# Designing an antibody against a zinc ribbon protein

The target, a zinc ribbon domain-containing protein from Gemmatimonadota (possibly a single domain of it): MSDLIGHCPNCQTSIRSDHPYAWCSKCGAPLPAELKAGLNLPATAKPVERKITGPQVGFRVFSSGMLSWEELFADAARFASSVGRDQLINISHSEDDNEGVVTVWYWR

The starting antibody Fv, heavy and light variable domains: VH: EVQLVESGGDLVKPGGSLKLSCAASRFLMLLYWMSWVRQTPDKRLEWVATISNNGDYIYYPDSVKGRFTISRDNAKNTLYLQMSSLRSEDTAMYYCARVRSPYLDYWGQGTSVTVSS VL: DVVMTQTPLSLPVSLGDQASISCRSSQSLLDSEGYYVLHWYLQKPGQSPKVLMYKASKRASGVSDRFSGSGSGTDFTLKISRVEAEDLGVYFCSQSLNKPITFGAGTKLELK

Folding the sequences together gives this model.
């Protein structure tokens, strides 16, 4: 029989020494350090990889290179127009002293 | 910290073909235009090709146009130069270089191409 | 094609000397934004070229302030205020305003 370590400070559920998580299994609240010290926790799991099964977000990157700013923006706009209004999500821009980058985000 | 490593240089006969590769690391090639520049045995530098970050723009000088094809695989962070109908004047050290608008901020170590009968 | 002419082709110096290298273009290198699209590269012995200066007067990252670039139109100069052993090699000017991108023949900076 596992030992009682304490209670979840959020929902008052009993936390026993065989509790396998760093959070309360009933309410999801993070456990305080004194409760975690009484647990034999497994190593932190790495993030779960999920298969994405809906419409996918795509992007196309345009960088200045040998183009003028006007040419760069015109290229990005032309591509954005080609993906269609219902599919276009956003156009973002970033730059430093020399390079400009425009990214068109869209639904695939 | 940026690294560019060319490979695929060889000795070939006139009329032959060769494909050069350039492996890029420590930066995303997707964000940068890339170029090939060659250095001939007399140490002169000659621009060979430029490709935009997404492949929409490709430029060549007349000396190689129709014989050379620049390409890129951004998923592999790799640049290519397919050379065909090689001539003795194509003998050079071939460098890949990163464009930092409008200059070449990093150059690889080069790969040697010799075209000789 | 824009022809880039460098002088001198060889420049012997003593360490600590001031050095000056000229580059002339067959056409103006002024772009529509008011920049001269002229760059300098240094190729040290046994190495590939490395960018030194861009847009005539701007130093690349990590380049000593002993290097300065000047010029306008078709006439450009690179100066080194005090030559150090690490400065030895071949200096190339280049223009990238017009295609094809073209380079000068190089100036070899070497010890006397």
């Amino acid at each position: 029989m596992s030992d009682l370590i304490g209670h979840c400070p959020n929902c008052q559920t009993s936390i026993r020494s065989d509790h396998p998580y760093a959070w309360c299994s009933k309410c999801g609240a993070p456990l305080p350090a004194e409760l975690k010290a009484g647990l034999n926790l497994p190593a932190t799991a790495k993030p779960v990889e999920r298969k994405i099964t809906g419409p996918q977000v795509g992007f196309r990157v345009f960088s200045s290179g040998m183009l003028s700013w006007e040419e760069l923006f015109a290229d990005a706009a032309r591509f954005a127009s080609s993906v269609g209004r219902d599919q276009l999500i956003n156009i973002s821009h970033s730059e430093d002293d020399n390079e400009g980058v425009v990214t068109v985000w869209y639904w695939r | 910290e940026v690294q560019l490593v060319e490979s695929g240089g060889d000795l070939v006969k006139p009329g032959g073909s060769l494909k050069l590769s350039c492996a890029a690391s420590r930066f995303l090639m997707l964000l940068y235009w890339m170029s090939w520049v060659r250095q001939t045995p007399d140490k002169r530098l000659e621009w060979v090709a430029t490709i935009s970050n997404n492949g929409d723009y490709i430029y060549y000088p007349d000396s190689v146009k129709g014989r050379f094809t620049i390409s890129r695989d951004n998923a592999k962070n790799t640049l290519y130069l397919q050379m065909s109908s090689l001539r003795s004047e194509d003998t050079a050290m071939y460098y890949c270089a990163r464009v930092r608008s409008p200059y070449l901020d990093y150059w690889g170590q080069g790969t040697s191409v010799t075209v000789s009968s | 094609d824009v022809v880039m002419t460098q002088t001198p082709l060889s420049l012997p110096v003593s360490l600590g000397d001031q050095a000056s290298i000229s580059c002339r273009s067959s056409q103006s290198l002024l772009d529509s934004e008011g920049y001269y699209v002229l760059h300098w590269y240094l190729q040290k012995p046994g190495q590939s070229p490395k960018v030194l200066m861009y847009k005539a007067s701007k130093r690349a990252s990590g380049v000593s302030d002993r290097f300065s670039g000047s010029g306008s139109g078709t006439d450009f100069t690179l100066k080194i205020s005090r030559v150090e052993a690490e400065d030895l090699g071949v200096y190339f000017c280049s223009q990238s305003l017009n295609k094809p991108i073209t380079f000068g023949a190089g100036t070899k900076l070497e010890l006397k």

The site ran from a strand (F59 to S63) through a loop (S64 to S68) into a helix (W69 to D75), and included a second loop bearing D96, N98 and E99. Numbering is sequential along each chain. Antibody residues are marked heavy or light, and unmarked residues are the target's.

All structures and binding outcomes here were computed, and none came from an experiment. Each design was built on and compared with the current lead, initially the starting antibody.

## Heavy L31E + N54D + S101K

Heavy L31 hydrogen-bonded through its backbone to S63, heavy N54 to R60 and V61, and heavy S101 to G65 and E99. Replacing them was predicted to impair binding severely. No reliable pose emerged, so the cause was unclear, though charges may fit poorly among such close hydrogen bonds.

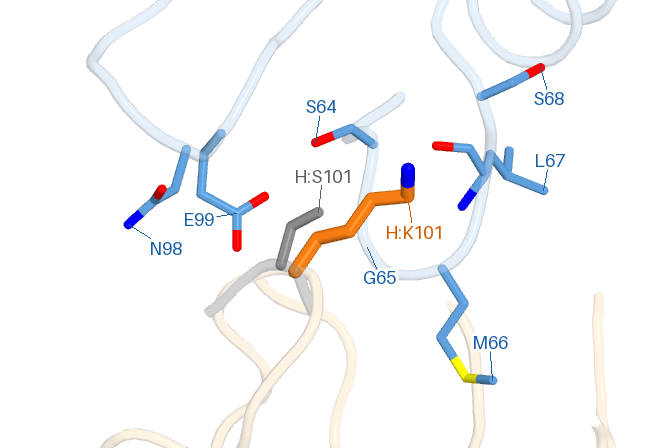
Heavy S101K overlaid on the earlier pose near G65, N98 and E99, with the old side chain gray, the new one orange and target residues blue. These views use one predicted model apiece and draw its polar contacts as dashes; some don't hold up in repeat predictions, and the text doesn't count them.

## Heavy L30W + W33H + R100H

Heavy L30 rested on V61, heavy W33 hydrogen-bonded to S63 and covered S64 to L67, and heavy R100 formed a salt bridge with D96. This design was predicted to bind far worse. Its placement was uncertain, but histidine plausibly supplied neither tryptophan's broad surface nor arginine's dependable charge.

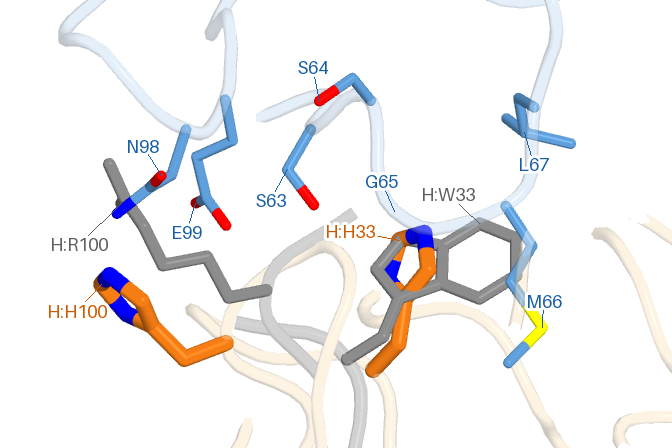
Heavy W33H + R100H beside S63 to L67, N98 and E99.

## Heavy N53K + light Y54N

Heavy N53 hydrogen-bonded to V61 and S63, while light Y54 grazed N98. The predicted effect was strongly negative. Heavy K53 formed a salt bridge with E99 and light N54 had no lasting contact. The pose shifted, and heavy L30, L31 and W33 lost contacts with the strand, which the new bridge apparently could not offset.

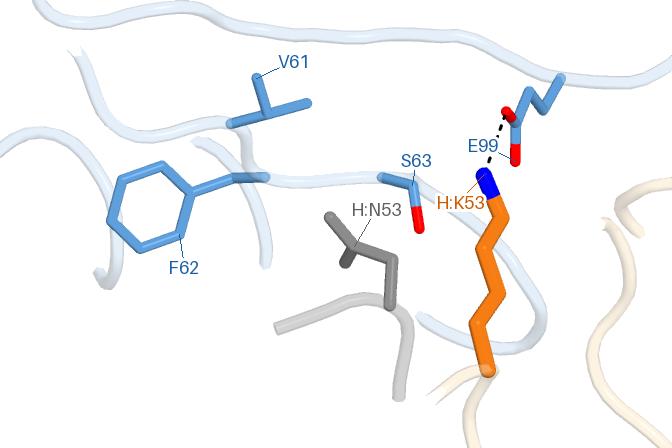
Heavy N53K with V61, F62, S63 and E99.

## Heavy G55E + P102H

Heavy G55 had no persistent target contact, and heavy P102 only brushed G65. Predicted binding was improved, and this design became the current lead.

Heavy H102 lay against M66 and made a backbone-to-backbone hydrogen bond with G65. Proline lacks a backbone NH, so replacing it may have enabled that bond. Light E33 also engaged S68 and W69, although heavy W33, T50 and S101 each gave up some contact. Heavy E55 stayed out of contact, and its contribution was not isolated.

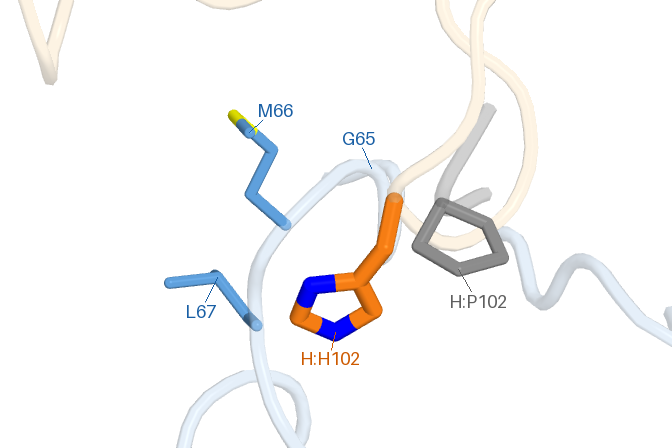
Heavy P102H next to G65, M66 and L67.

## Heavy L31I + Y32F + Y57D

Heavy L31 bonded to S63, which heavy Y32 skimmed, and heavy Y57 lay against L67 and hydrogen-bonded to D75. These changes were predicted to impair binding. The first two positions kept their contacts, but heavy D57 put a negative charge near D75, and light E33 left S68. Trading an aromatic hydrogen-bond donor for a repelling carboxylate was the likeliest cost.

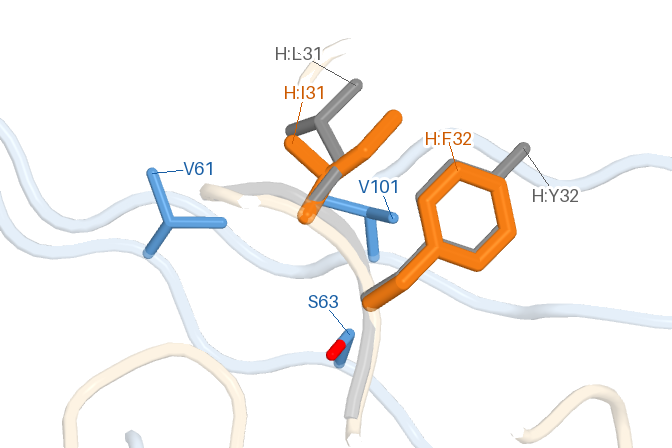
Heavy L31I + Y32F near V61, S63 and V101.

## Heavy L31F + N53Y + light Y54K

Heavy L31 and N53 hydrogen-bonded to the strand, and in the current lead light Y54 hydrogen-bonded to N98. Predicted binding was sharply reduced. Without a trustworthy pose the reason remained open, though tyrosine probably could not reproduce asparagine's short-reaching bonds to the strand.

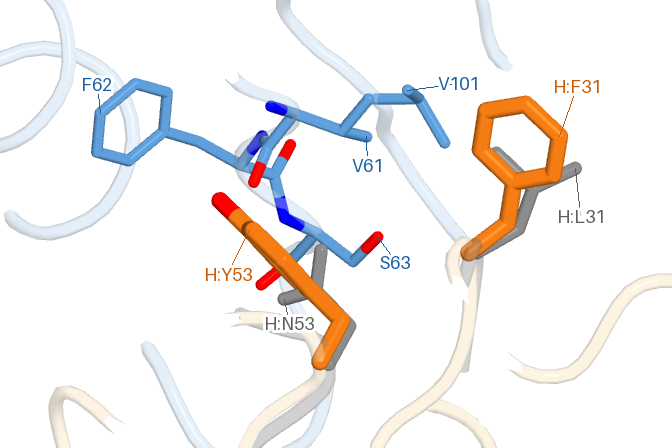
Heavy N53Y + L31F superimposed on the earlier pose, by V61, F62, S63 and V101.

## Heavy W33E + S101G + H102D

Heavy W33 spanned S63 and G65 to L67, heavy S101 bonded to N98 and E99, and heavy H102 met G65 and M66. The design was predicted to bind much worse, and no convincing complex was modelled. Carboxylates in place of rings were presumably poor partners for the nonpolar M66 and L67.

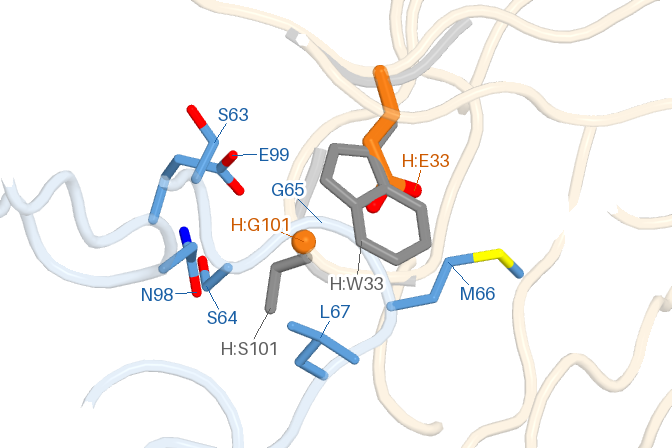
Heavy W33E + S101G placed on the earlier pose, with S63 to L67, N98 and E99.

## Heavy R100K

Heavy R100 paired with D96. With lysine there, predicted binding was essentially unchanged, and the current lead stayed. Heavy K100 preserved the salt bridge and touched N98 and E99, suggesting that either long, positive side chain suited this acidic loop.

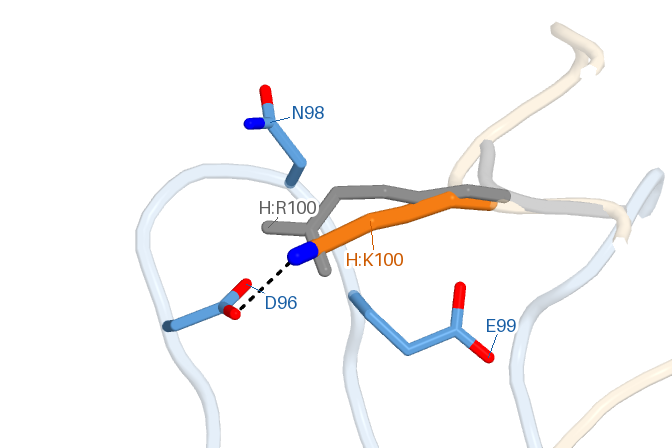
Heavy R100K with D96, N98 and E99.

## Light D31F

Light D31 had no regular contact with the target. Phenylalanine was predicted to improve binding, and the change entered the current lead. Light F31 settled against S68. As the only change, it earned the credit, probably because its ring offered packing surface that a short, water-loving aspartate could not.

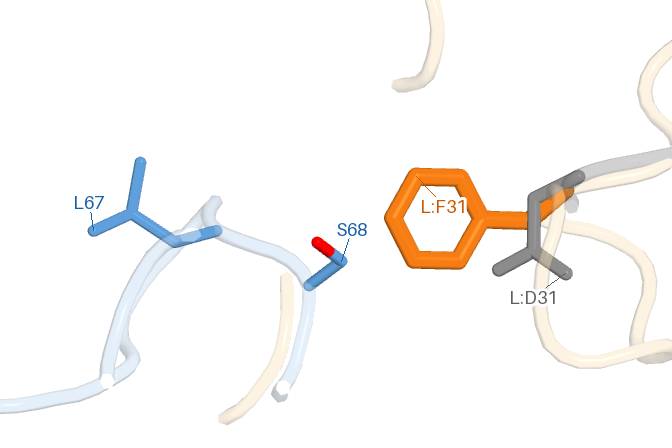
Light D31F by L67 and S68, with the old binder overlaid on the new pose.

## Heavy D56F + V99T + light S96T

Heavy D56 formed a salt bridge with R60, heavy V99 sat against G65, and light S96 grazed M66. The predicted effect was heavily negative. Heavy F56 leaned on R60 and F62, heavy T99 met M66, and light T96 remained marginal. The salt bridge vanished, along with heavy N54's backbone bond to R60, and the added packing seemingly did not replace them.

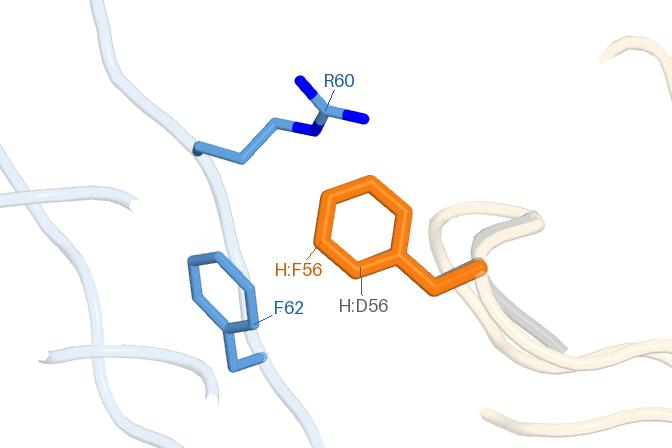
Heavy D56F beside R60 and F62.

## Heavy L31M + N53D + light S96E

Heavy L31 bonded to S63, heavy N53 to the backbones of V61 and S63, and light S96 just reached M66. Together the changes were predicted to impair binding greatly.

Heavy M31 added contact with V61 and V101, while light E96 still only brushed M66. Heavy D53 held S63 but lost V61, perhaps because aspartate, unlike asparagine, cannot donate a side-chain hydrogen bond. Heavy S101 also lost the backbone bond it made to G65 in the current lead.

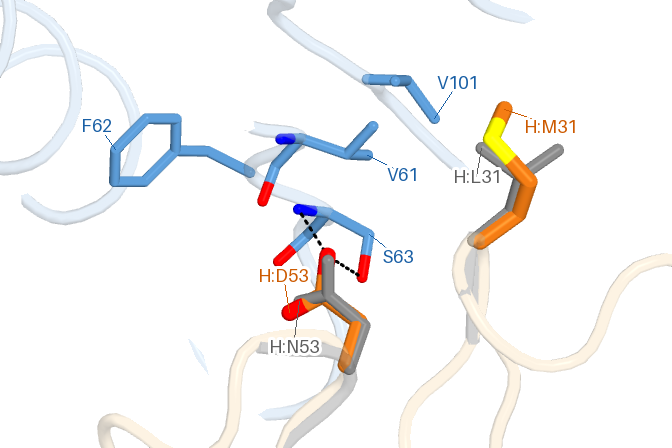
Heavy N53D + L31M near V61, F62, S63 and V101, with the old binder superimposed on the new pose.

## Heavy Y57N + H102T + light E33L

Heavy Y57 engaged L67 and D75, heavy H102 met G65 and M66, and light E33 touched S68 and bonded to the W69 backbone. This design was predicted to bind far worse. All three replacements made only glancing contact, and light Y54's bond to N98 disappeared too. The loss probably reflected weakening at several points.

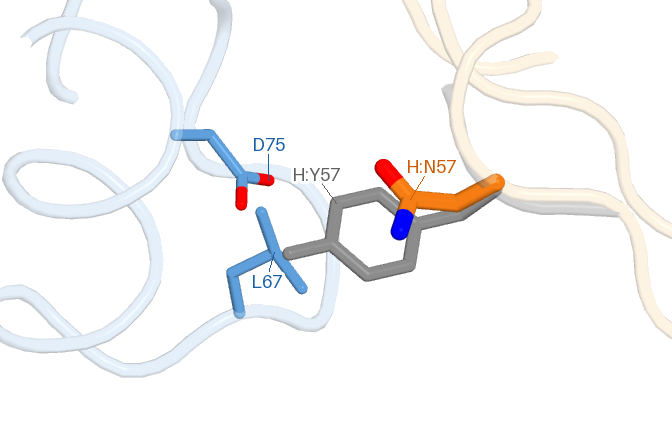
Heavy Y57N with L67 and D75, the old binder laid over the new pose.

## Heavy T50S + S101Y + light Y54H

Heavy T50 skimmed M66, heavy S101 bonded to G65, N98 and E99, and light Y54 bonded to N98. Predicted binding was reduced. Heavy S50 remained peripheral, and heavy Y101 lay against S64 and N98 but kept only the bond to E99. Light H54 scarcely reached N98, so lost hydrogen bonding there was a plausible cause.

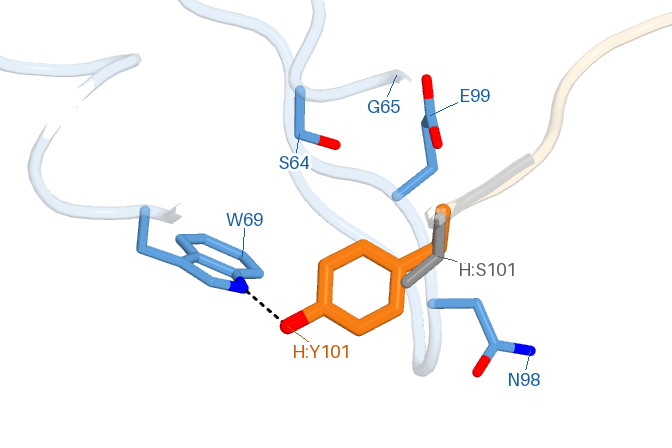
Heavy S101Y among S64, G65, W69, N98 and E99, with the old binder placed on the new pose.

## Heavy V99I

Heavy V99 rested against G65. The predicted effect of isoleucine was neutral, and it was not adopted. Heavy I99 touched both G65 and M66, so there seemed to be room for an extra methylene but little reward for it.

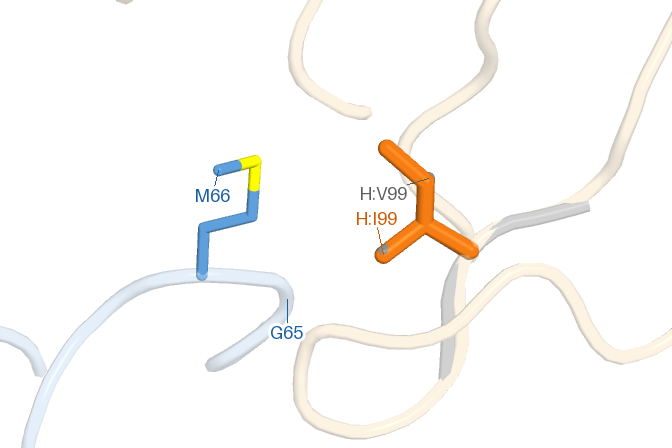
Heavy V99I next to G65 and M66.

## Light Y36Q

Light Y36 had no sustained contact with the target. Glutamine left predicted binding about the same, and the current lead stood. Light Q36 made no lasting contact either, consistent with a position outside the interface.

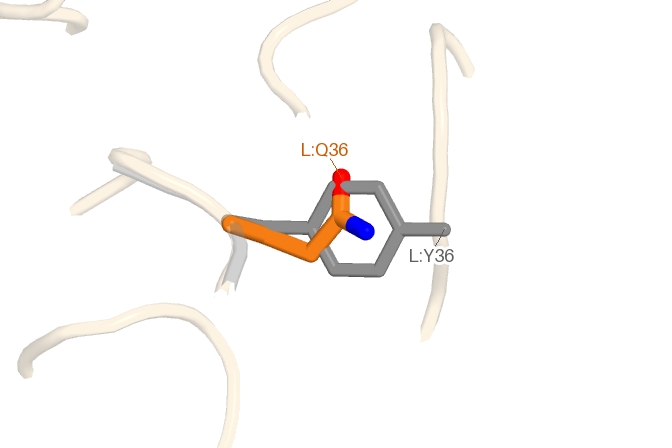
Light Y36Q, with no target residue near enough to draw.

## Heavy Y32W + I58K + light P100N

Heavy Y32 lightly touched S63, while heavy I58 and light P100 had no stable target contact. The combination was predicted to bind better and became the current lead.

Heavy W32 reached E99, and the other two positions stayed out of contact. Light K99 gained contact with M66 and a salt bridge to E71, though heavy S101 lost its backbone bond to G65. The larger ring may have helped, as may a repositioning of light K99 when its neighboring proline went, but neither was tested alone.

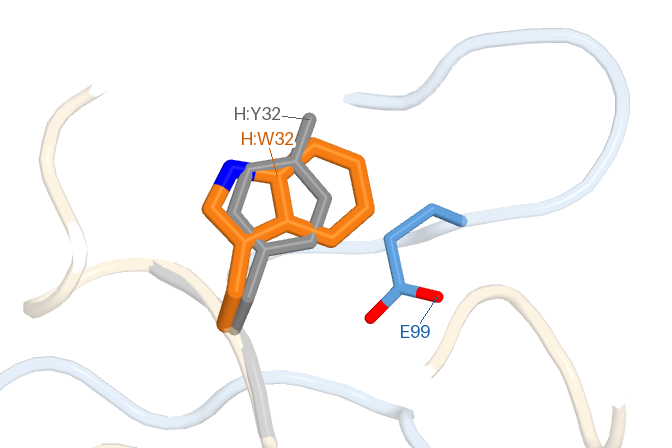
Heavy Y32W beside E99, with the old binder overlaid on the new pose.

## Heavy S101N + light E33Y + K99M

Heavy S101 bonded to N98 and E99, light E33 engaged S68 and W69, and light K99 touched M66 and paired with E71. These changes were predicted to impair binding. Heavy N101 retained serine's contacts, but light Y33 merely grazed E70, and light M99 touched M66 and L67 with no salt bridge. The lost polar contacts of the light chain were the likely cost.

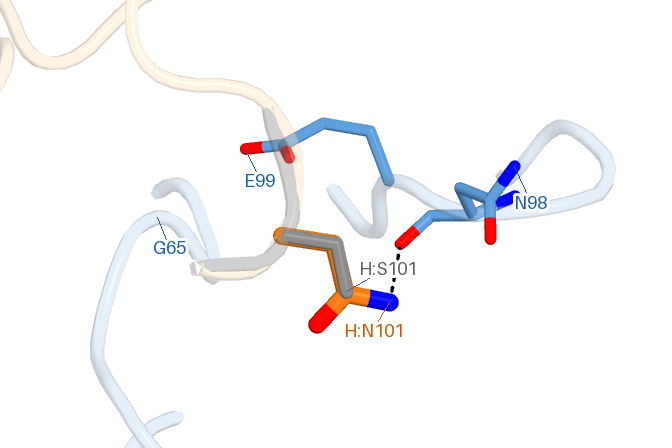
Heavy S101N with G65, N98 and E99.

## The final design

The best design carried heavy Y32W + G55E + I58K + P102H and light D31F + P100N. It was predicted to bind far better than the start, with a well-defined modelled interface.

Its sequence: VH: EVQLVESGGDLVKPGGSLKLSCAASRFLMLLWWMSWVRQTPDKRLEWVATISNNEDYKYYPDSVKGRFTISRDNAKNTLYLQMSSLRSEDTAMYYCARVRSHYLDYWGQGTSVTVSS VL: DVVMTQTPLSLPVSLGDQASISCRSSQSLLFSEGYYVLHWYLQKPGQSPKVLMYKASKRASGVSDRFSGSGSGTDFTLKISRVEAEDLGVYFCSQSLNKNITFGAGTKLELK

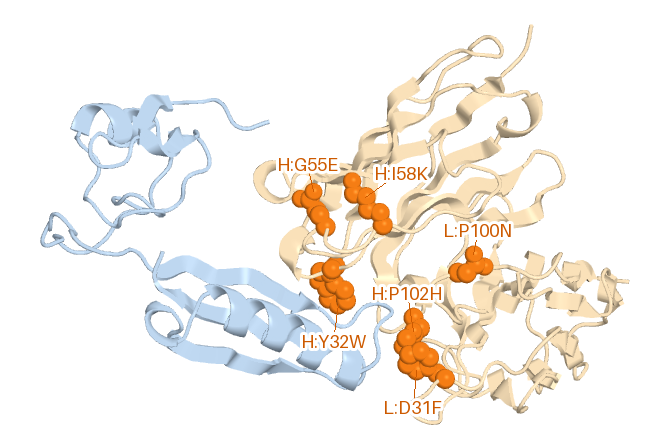
The whole final complex, with the target pale blue, the binder pale orange and side chains that differ from the start as orange spheres.

## What this target wants from a binder

Along the strand, the predictions favored a compact hydrogen-bond donor at heavy N53, facing V61 and S63, and polar partners for R60 in heavy N54 and the acidic heavy D56. Over G65 to S68 they favored rings: heavy W33, Y57 and H102, and light F31. At the helix, heavy Y57 bonded to D75, light E33 accepted a hydrogen bond from the W69 backbone, and light K99 paired with E71.

The acidic second loop suited arginine or lysine at heavy position 100, with heavy S101 and light Y54 hydrogen-bonding to N98 and heavy W32 lying against E99.

The predictions argued against placing a carboxylate near D75, shrinking the central rings, or trading established hydrogen bonds and salt bridges for bulk, although these warnings came from combined changes. The predicted gains came from positions that had made little or no contact, with the core side chains left in place.